A lysine projecting from a helix, with an arginine one turn away, marked the positively charged side of this site on the Complex 1 LYR protein domain-containing protein of Auriculariopsis ampla. The binder was an antibody Fv. All structures and outcomes were computed rather than measured, with each effect resting on how a structure prediction rated the interface.

Target sequence: MPPMSGLQREVSALYRRALRMAARKDPAKRADWSTFVRYTFRTRAESVGPRDVGAIEYLMRQGRKQLELYEEESVRNCSVTSEMRAWDDAQRRRSPKDPQR

Starting Fv: VH: DVQLQESGPSLVKPSQTLSLTCSVTGDSITSDYWSWIRKFPGNRLEYMGYVGSSRSTYYNPSLKSRISITRDTSKNQYYLDLNSVTTEDTATYYCANDGLTYWGQGTLVTVSA VL: DIVLTQSPATLSVTPGNSVSLSCRASQSIIAYFHWYQQKSHESPRLLIKYASVRHSGIPSRFSGSGSGTDFTLSINSVETEDFGMYFCQQSNSLPYTFGGGTKLEIK

Predicted structure:
Amino acid sequence: MPPMSGLQREVSALYRRALRMAARKDPAKRADWSTFVRYTFRTRAESVGPRDVGAIEYLMRQGRKQLELYEEESVRNCSVTSEMRAWDDAQRRRSPKDPQR
Amino acid sequence: DVQLQESGPSLVKPSQTLSLTCSVTGDSITSDYWSWIRKFPGNRLEYMGYVGSSRSTYYNPSLKSRISITRDTSKNQYYLDLNSVTTEDTATYYCANDGLTYWGQGTLVTVSA
Amino acid sequence: DIVLTQSPATLSVTPGNSVSLSCRASQSIIAYFHWYQQKSHESPRLLIKYASVRHSGIPSRFSGSGSGTDFTLSINSVETEDFGMYFCQQSNSLPYTFGGGTKLEIK
Repeated sequence: MPPMSGLQREVSALYRRALRMAARKDPAKRADWSTFVRYTFRTRAESVGPRDVGAIEYLMRQGRKQLELYEEESVRNCSVTSEMRAWDDAQRRRSPKDPQR
Repeated sequence: DVQLQESGPSLVKPSQTLSLTCSVTGDSITSDYWSWIRKFPGNRLEYMGYVGSSRSTYYNPSLKSRISITRDTSKNQYYLDLNSVTTEDTATYYCANDGLTYWGQGTLVTVSA
Repeated sequence: DIVLTQSPATLSVTPGNSVSLSCRASQSIIAYFHWYQQKSHESPRLLIKYASVRHSGIPSRFSGSGSGTDFTLSINSVETEDFGMYFCQQSNSLPYTFGGGTKLEIK
């Protein structure tokens, strides 16, 4: 089992990989994919305690499998609800100096 | 290809322990997490829990202290133990991998006096 | 636990026609949602994963859509081999939960 700092780096790496996946989608679909990725990662991160290593490891395994699927060329679309879009729009109105975290 | 096969008794008496084995071929049991699911009469499915690494087990709270899921890497098998069974535990039991993409064929276990 | 409510309970269809099956979650599950088919005396067969992605080997007449709480499985031009039970399943939260099923039967 990796230490907590190593696990946090793995989570960050998976997030960046997911954002790269979204950026590789058809330009017409990129906004939806990016919203989906940001929403999914934020809500999943909030669903676990920061010290629950077992739960975090389990979610990371699921996330890697899901992302490998989404990276396939045949997976072109995702569905974004109005709630996801509203959430994402609210995040963009934060201070320009604020990192996306 | 990954194949899973359940084995164990088909009849268990109330108050006894239901013990099942899942034999995995085509992949190492250490490469994934492994689940048990059961289907009651009337087509209701219940996720029972999983086993993975030594720190990564999960049991459905509905089963609480009655359930134990373990594995034996040398035999490439994992196991379900369900204690203190009642007739309400009568179901078809399935083993499956984590994504529930590979399932065993299922084994009917009847709990009857 | 997240409750998945499938509707209708039974769907009668003439082969060649198209149908839609519905599953609604009691809270948002994003796209951590999957569809399975189960025929008599068989184990469940994964059809659609993550709401909309067909599993390997699944015919293109099967498609899934939805996100959040409302999900649909569509079967275009139903074939005789498609009759049986269909279950939805969520993997957003443990314990994973399943819908009560929709029986697809010949009209």

Numbering is sequential along each chain and follows no antibody scheme. Binder residues always carry VH or VL, and residues without a chain label belong to the target.

In the starting model, VH Asp32 and VH Asp98 formed salt bridges with that lysine, Lys65, while VH Tyr33 lay against Arg61. The light chain covered much of the remaining site: CDR-L1 met Phe36, Tyr39, Thr40, Arg44 and Gln66, CDR-L2 covered Leu69, Tyr70 and Val75, and CDR-L3 reached Arg44 and Tyr58. Each design was made from the best sequence up to that point, called the parent sequence, and compared with it.

The first design, VL V53K in CDR-L2, scored below the parent sequence. The valine had rested against Leu69 and Val75. Lysine kept Leu69 and formed a salt bridge with Glu72, but gave up Val75. The new charge pair apparently did not repay the loss of nonpolar packing, and valine stayed.

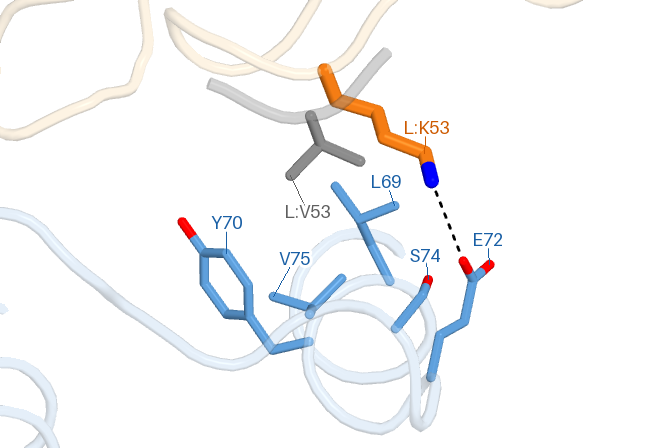
VL V53K near Leu69, Tyr70, Glu72 and Val75, with the old side chain in gray, the new one in orange and target residues in blue. Only one of the repeated predictions is pictured each time, with dashes for its possible hydrogen bonds; the text counts only contacts that most of the models share.

With VH Y50L in CDR-H2, the modelled interface deteriorated. The binder's tyrosine had only grazed Tyr58, whereas leucine packed against it. At the same time, VL Tyr96 lost its own packing on Tyr58, so the substitution may have traded a useful aromatic contact for a poorer one.

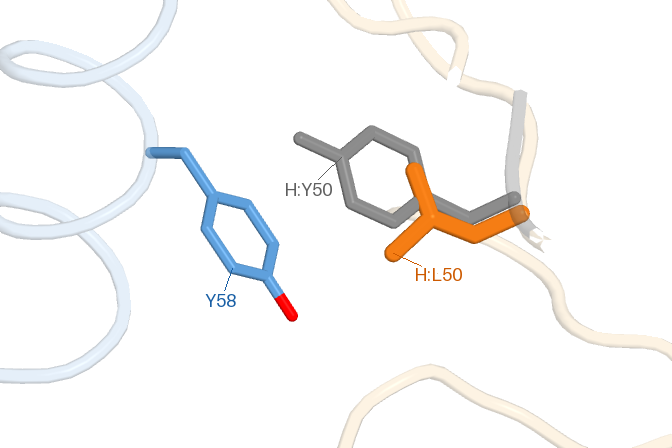
VH Y50L beside target Tyr58.

VH G99D in CDR-H3 was predicted to strengthen binding. Glycine had made no consistent contact, and aspartate only brushed Lys65. So slight a contact hardly explains the gain, although extra negative charge near a lysine could help without a fixed salt bridge. The substitution was carried forward into the parent sequence.

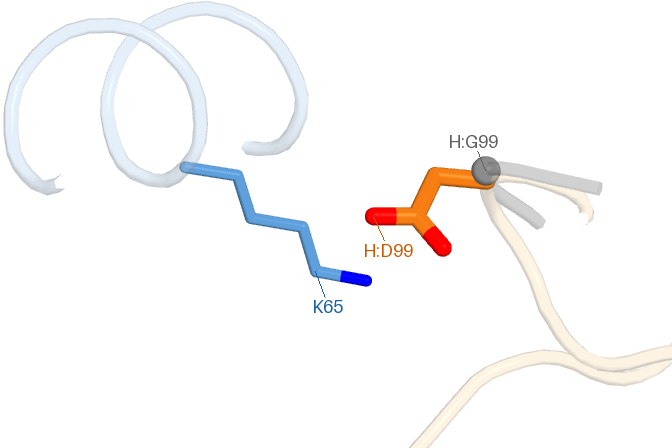
VH G99D beside target Lys65.

Combining VH Y33F in CDR-H1 with VL N92L in CDR-L3 left the modelled interface about as good as before. Phenylalanine kept the contact with Arg61 and extended to Glu57 and Tyr58. Leucine retained the backbone hydrogen bond to Arg44 but could not supply the one made by the asparagine side chain. Elsewhere, VL Ile30 gained Thr43, and VL Ser67 lost its hydrogen bond to the Ser79 backbone. The pair was not kept.

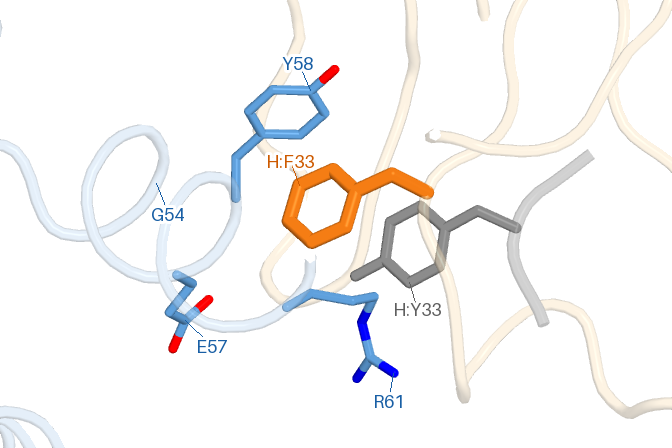
VH Y33F among target Gly54, Glu57, Tyr58 and Arg61.

VH Y33F alone scored level with the parent sequence. The ring still lay on Arg61 and added Tyr58, while the backbone of VH Asp98 gained a hydrogen bond to Gln62. In this background the tyrosine hydroxyl seemed dispensable, and comparison with the preceding design suggested that VL N92L had also mattered little. The parent sequence was unchanged.

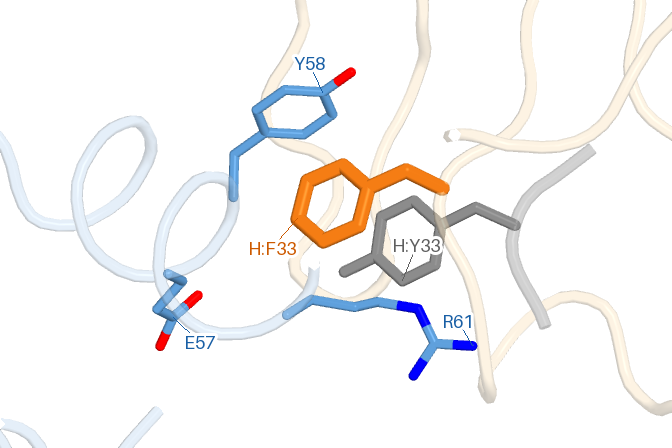
VH Y33F with target Glu57, Tyr58 and Arg61.

The next design paired VL Y32W in CDR-L1 with VL S52N in CDR-L2, and the modelled interface improved. Tryptophan lost the tyrosine's hydrogen bond to Gln66 but packed against the same residues, Thr40, Arg44, Gln62 and Gln66. Asparagine hydrogen-bonded to the backbone of Asn77, where serine had had no lasting partner, and VH Asp98 gained packing on Tyr58. A broader ring against the helices and a longer polar reach to the loop were both plausible causes, but their effects could not be separated. Both substitutions joined the parent sequence.

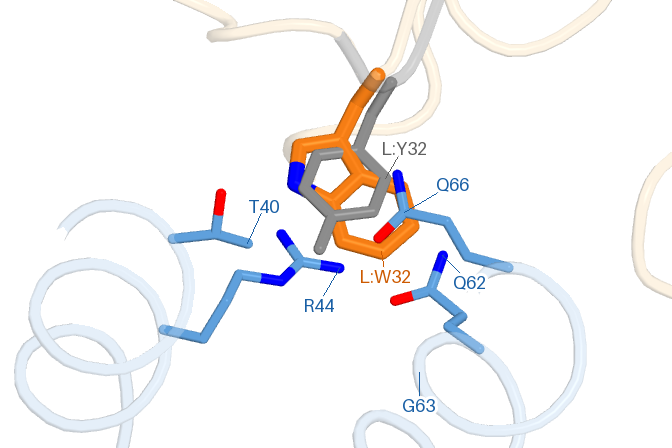
VL Y32W among target Thr40, Arg44, Gln62, Gly63 and Gln66.

VH D32T with VL I30Y, one in each chain's first CDR, scored far below the new parent sequence. The aspartate had formed salt bridges with Arg61 and Lys65, and the isoleucine had fitted against Phe36, Tyr39 and Thr43. The variant could not be placed reliably on the target, so its contacts were unknown. Lost charge pairing, crowding by the larger ring, or both could have been responsible.

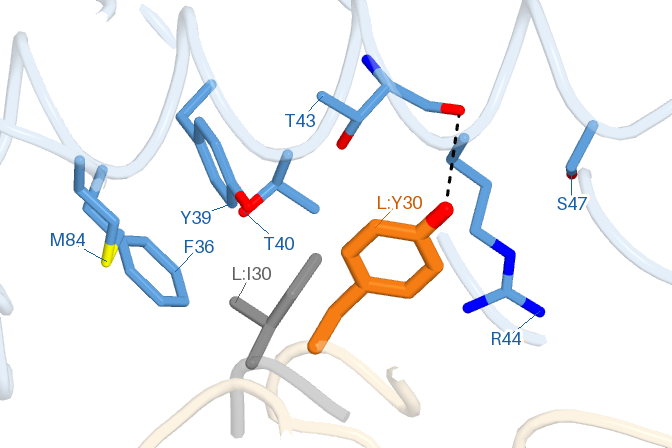
VL I30Y near target Phe36, Tyr39, Thr40, Thr43 and Met84.

VH Y33F, now made in the sequence containing VL Trp32 and VL Asn52, was computed to be strongly unfavorable. Phenylalanine kept Tyr58 and Arg61 and added Glu57. VH Asp99 gained a salt bridge with Lys65, the VL Ser91 backbone bonded to Arg44, and VH Asp98 bonded to Tyr58 through its backbone instead of its side chain. Meanwhile, VL Trp32 lost Gln62 and VL Ser67 lost its bond to Ser79. These mixed changes did not account for the size of the drop, but the result showed that a substitution tolerated in one background could be costly in a close relative.

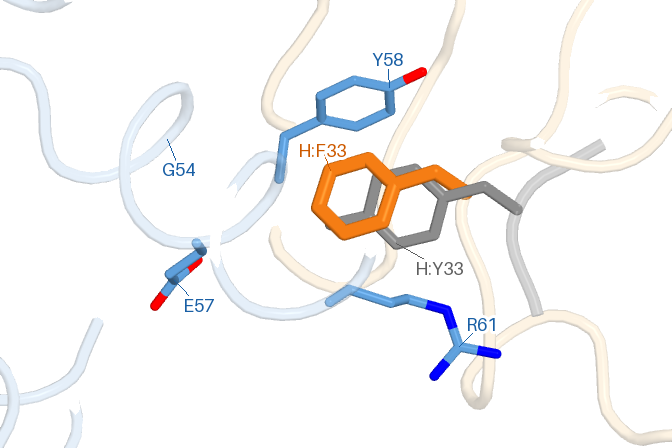
VH Y33F shown with target Gly54, Glu57, Tyr58 and Arg61.

Placing tryptophan in both third CDRs, as VH D99W and VL N92W, was predicted to weaken binding. VH Trp99 added Gln62 to the contact with Lys65. VL Trp92 packed on Thr43 and Arg44 while keeping its backbone hydrogen bond, and VL Ile30 picked up Thr40. However, VH Asp32 lost its salt bridges with Arg61 and Lys65, and VH Tyr33 left Tyr58. The added packing seemed to be worth less than the interactions that disappeared.

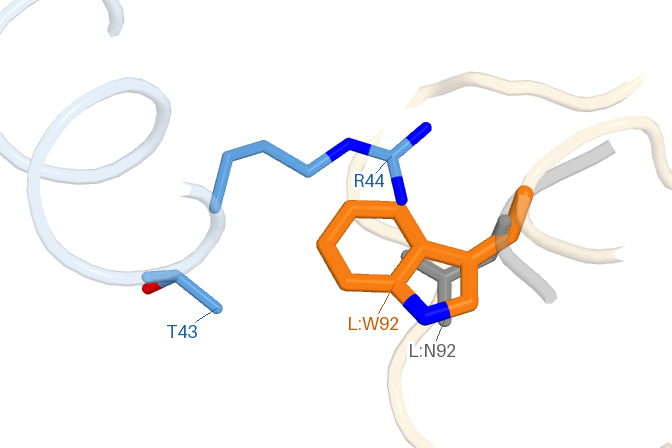
VL N92W beside target Thr43 and Arg44.

The modelled interface deteriorated sharply with VH S31E in CDR-H1 and VL K49W in the framework. Glutamate, like serine, only skimmed Arg61 and formed no salt bridge. Tryptophan lay against Leu69 as lysine had, and VH Asp98 lost its packing on Tyr58. Such modest contact changes left the large penalty unexplained.

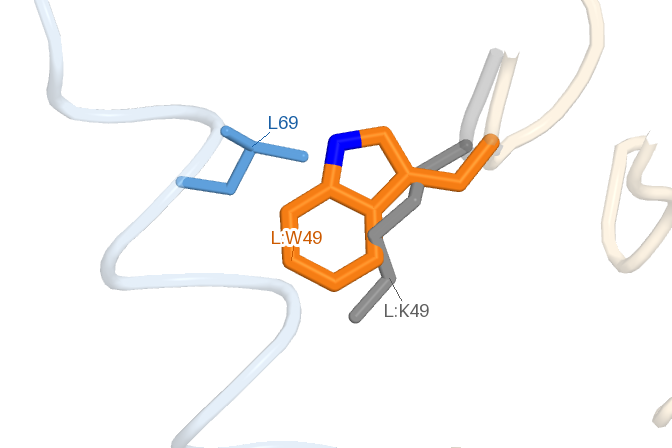
VL K49W beside target Leu69.

VL W32E with VL N52I was predicted to weaken binding greatly. Glutamate formed a salt bridge with Arg44 in place of the tryptophan's packing across Thr40, Arg44, Gln62 and Gln66. Isoleucine, with no polar side-chain atoms, lost the bond to Asn77 and sat loosely by that residue and Cys78. VL Ile30 gained Met84, but VH Asp98 let go of Tyr58 and VL Ser67 lost its bond to Ser79. As with VL V53K, a new salt bridge did not appear to cover the losses.

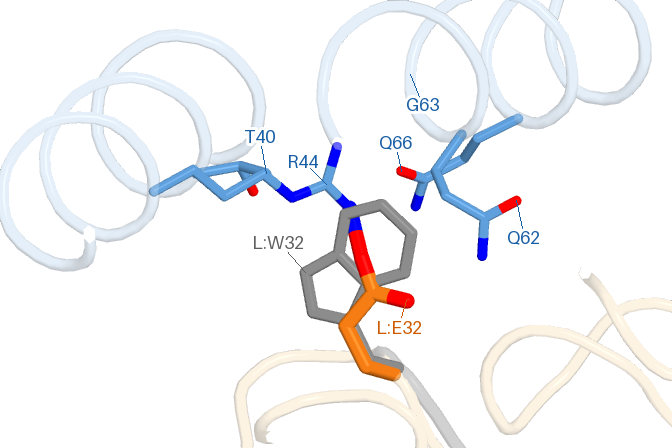
VL W32E among target Thr40, Arg44, Gln62, Gly63 and Gln66.

A design carrying VL K49F and, in CDR-L3, VL S91T scored far below the parent sequence. Phenylalanine preserved the contact with Leu69, while the backbone hydrogen bond from VL position 91 switched from Gln62 to Arg44. VL Ile30 exchanged Phe36 for Met84, VL Trp32 lost Gln62, and VL Asn52 lost its bond to Asn77. Changes across all the light-chain CDRs suggested a shift in how that chain sat, which either substitution could have caused.

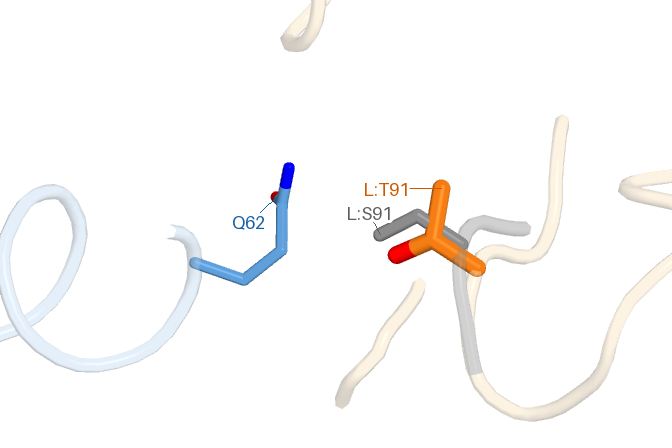
VL S91T beside target Gln62.

VH Y33I together with VL Y50T in CDR-L2 was computed to be highly unfavorable. VH Tyr33 had covered Tyr58 and Arg61, and VL Tyr50 had spanned Gln66, Leu69 and Tyr70. No dependable arrangement of the complex emerged. The smaller, branched side chains probably could not replace the flat ring surfaces, though the share of each was unknown.

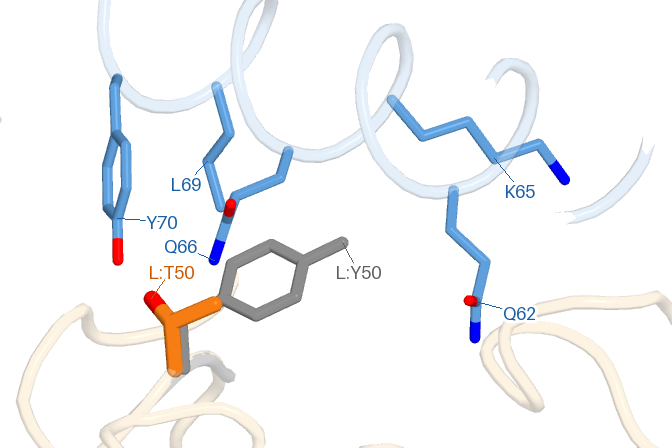
VL Y50T, overlaid on the parent's pose, near target Gln66, Leu69 and Tyr70.

With VH Y33K and VH D99H, the modelled interface deteriorated severely. The original residues had contacted Tyr58, Arg61 and Lys65, and the variant's position was too uncertain to assign new contacts. Adding a positive charge and removing a negative one beside this basic patch would be expected to cost electrostatic attraction, in addition to the loss of the ring.

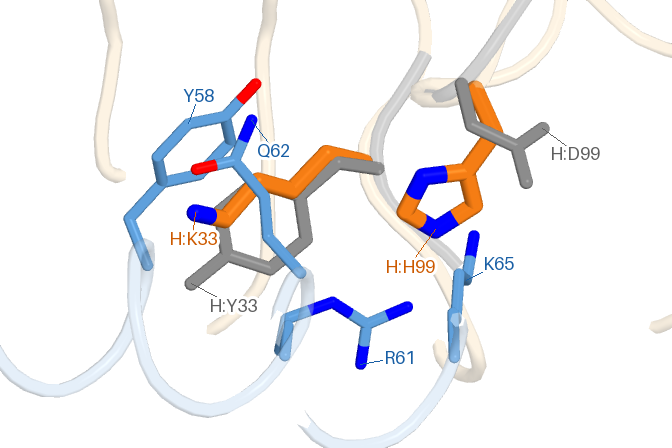
VH D99H and VH Y33K, overlaid on the parent's pose, with target Tyr58, Arg61, Gln62 and Lys65.

The reversion VL W32Y, combined with VL V53T, scored far below the parent sequence. Tyrosine recovered its hydrogen bond to Gln66 but did not pack on Gln62. Threonine, similar to valine in shape but polar, held Leu69 and lost Tyr70 and Val75. The bond from VL Ser67 to Ser79 also disappeared. The result was consistent with a preference for the larger ring and for a nonpolar VL residue 53, without isolating either.

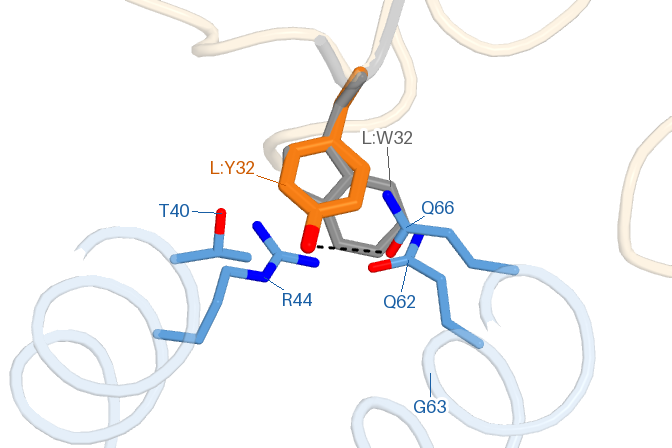
VL W32Y among target Thr40, Arg44, Gln62, Gly63 and Gln66.

On its own, VL N92K was computed to be unfavorable. The backbone hydrogen bond to Arg44 survived, as it had with leucine and tryptophan. VL Trp32 gained Thr43 and a hydrogen bond to Gln66 but lost Gln62, VL Ile30 moved from Phe36 to Met84, and VH Asp98 lost its hydrogen bond to Tyr58. A positive charge next to Arg44 may have unsettled the surrounding fit.

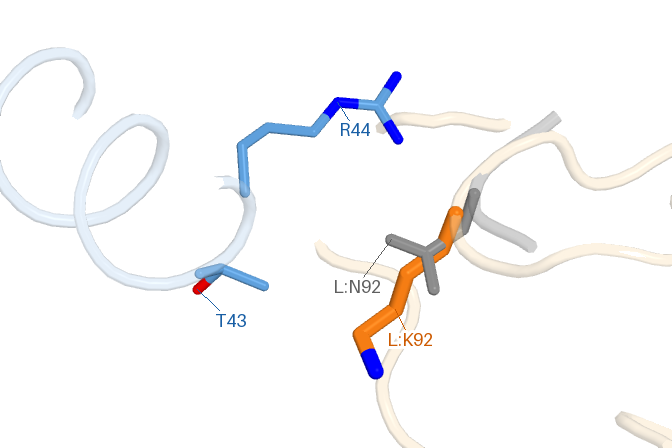
VL N92K beside target Thr43 and Arg44.

VL V53L with VL Y96H in CDR-L3 made no appreciable difference to predicted binding. Leucine covered Leu69, Tyr70 and Val75 just as valine had. Histidine kept the packing and hydrogen bond with Tyr58 but not the bond to Gln62, and VH Asp98 lost its packing on Tyr58. Each replacement preserved much of the original chemistry, which may explain why the pair was tolerated. Neither was adopted.

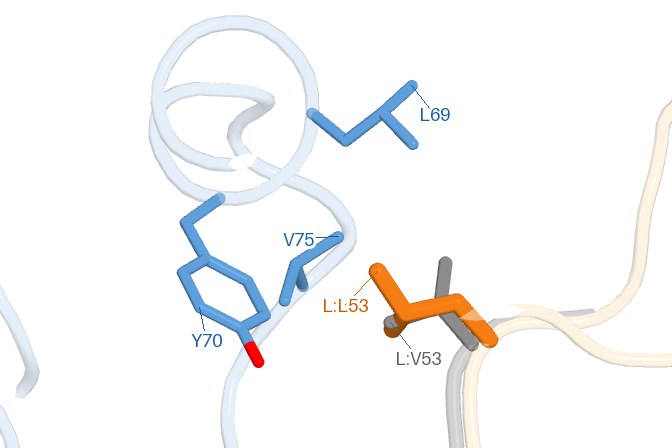
VL V53L with target Leu69, Tyr70 and Val75.

VH D98W in CDR-H3 with VL W32H was predicted to weaken binding by a wide margin. The aspartate had linked Tyr58 and Lys65 through packing, a hydrogen bond and a salt bridge, while VL Trp32 had stretched from Thr40 to Gln66. The prediction settled on no trustworthy pose. Replacing a small acid with a bulky ring and shrinking the light-chain ring could each have contributed.

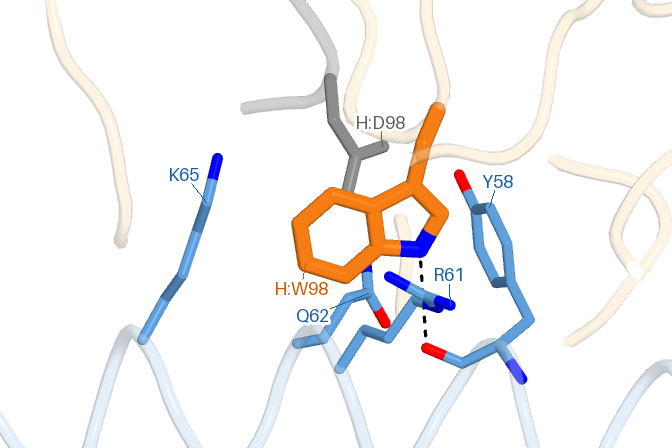
VH D98W near target Tyr58, Arg61, Gln62 and Lys65.

The best design overall carried VH G99D, VL Y32W and VL S52N. It scored above the starting Fv, and its interface was predicted with confidence.

Final Fv: VH: DVQLQESGPSLVKPSQTLSLTCSVTGDSITSDYWSWIRKFPGNRLEYMGYVGSSRSTYYNPSLKSRISITRDTSKNQYYLDLNSVTTEDTATYYCANDDLTYWGQGTLVTVSA VL: DIVLTQSPATLSVTPGNSVSLSCRASQSIIAWFHWYQQKSHESPRLLIKYANVRHSGIPSRFSGSGSGTDFTLSINSVETEDFGMYFCQQSNSLPYTFGGGTKLEIK

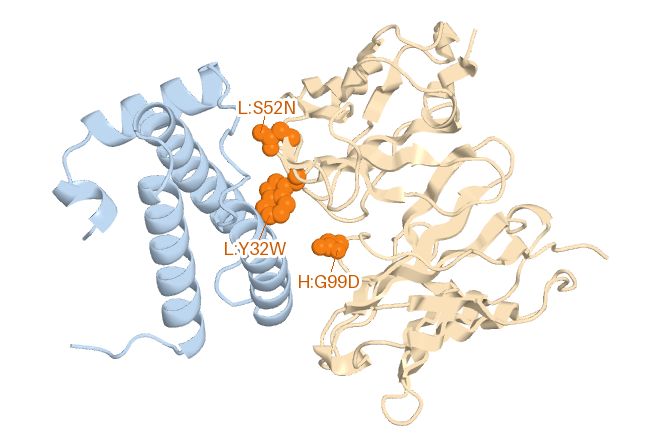
The whole final complex, with the target in pale blue, the binder in pale orange and the side chains that differ from the start as orange spheres.

The predictions favored acidic heavy-chain residues facing Arg61 and Lys65. VH Asp32 and VH Asp98 supplied the salt bridges, and VH Asp99 was the only gain traced to a single substitution. Around Tyr58, they favored keeping the rings of VH Tyr33, VH Tyr50 and VL Tyr96, although histidine at the last was tolerated alongside VL V53L. Phenylalanine at VH position 33 was acceptable only in the earlier background.

On the light chain, the favored arrangement placed a broad aromatic, VL Trp32, among Thr40, Arg44, Gln62 and Gln66, with VL Ile30 against Phe36 and Tyr39. The patch formed by Leu69, Tyr70 and Val75 suited VL Tyr50 and an aliphatic valine or leucine at VL position 53. Polar VL Asn52 and VL Ser67 held the backbone of the target loop at Asn77 and Ser79.

The predictions argued against lysine at VL positions 53 and 92 and leucine at VH position 50. Less directly, because the evidence came from paired substitutions, they also discouraged removing the heavy-chain aspartates, shrinking VL Trp32 or VL Tyr50, and putting an aromatic at VL position 49. Overall, they favored preserving the existing charge pairs and packing over acquiring a new contact at their expense.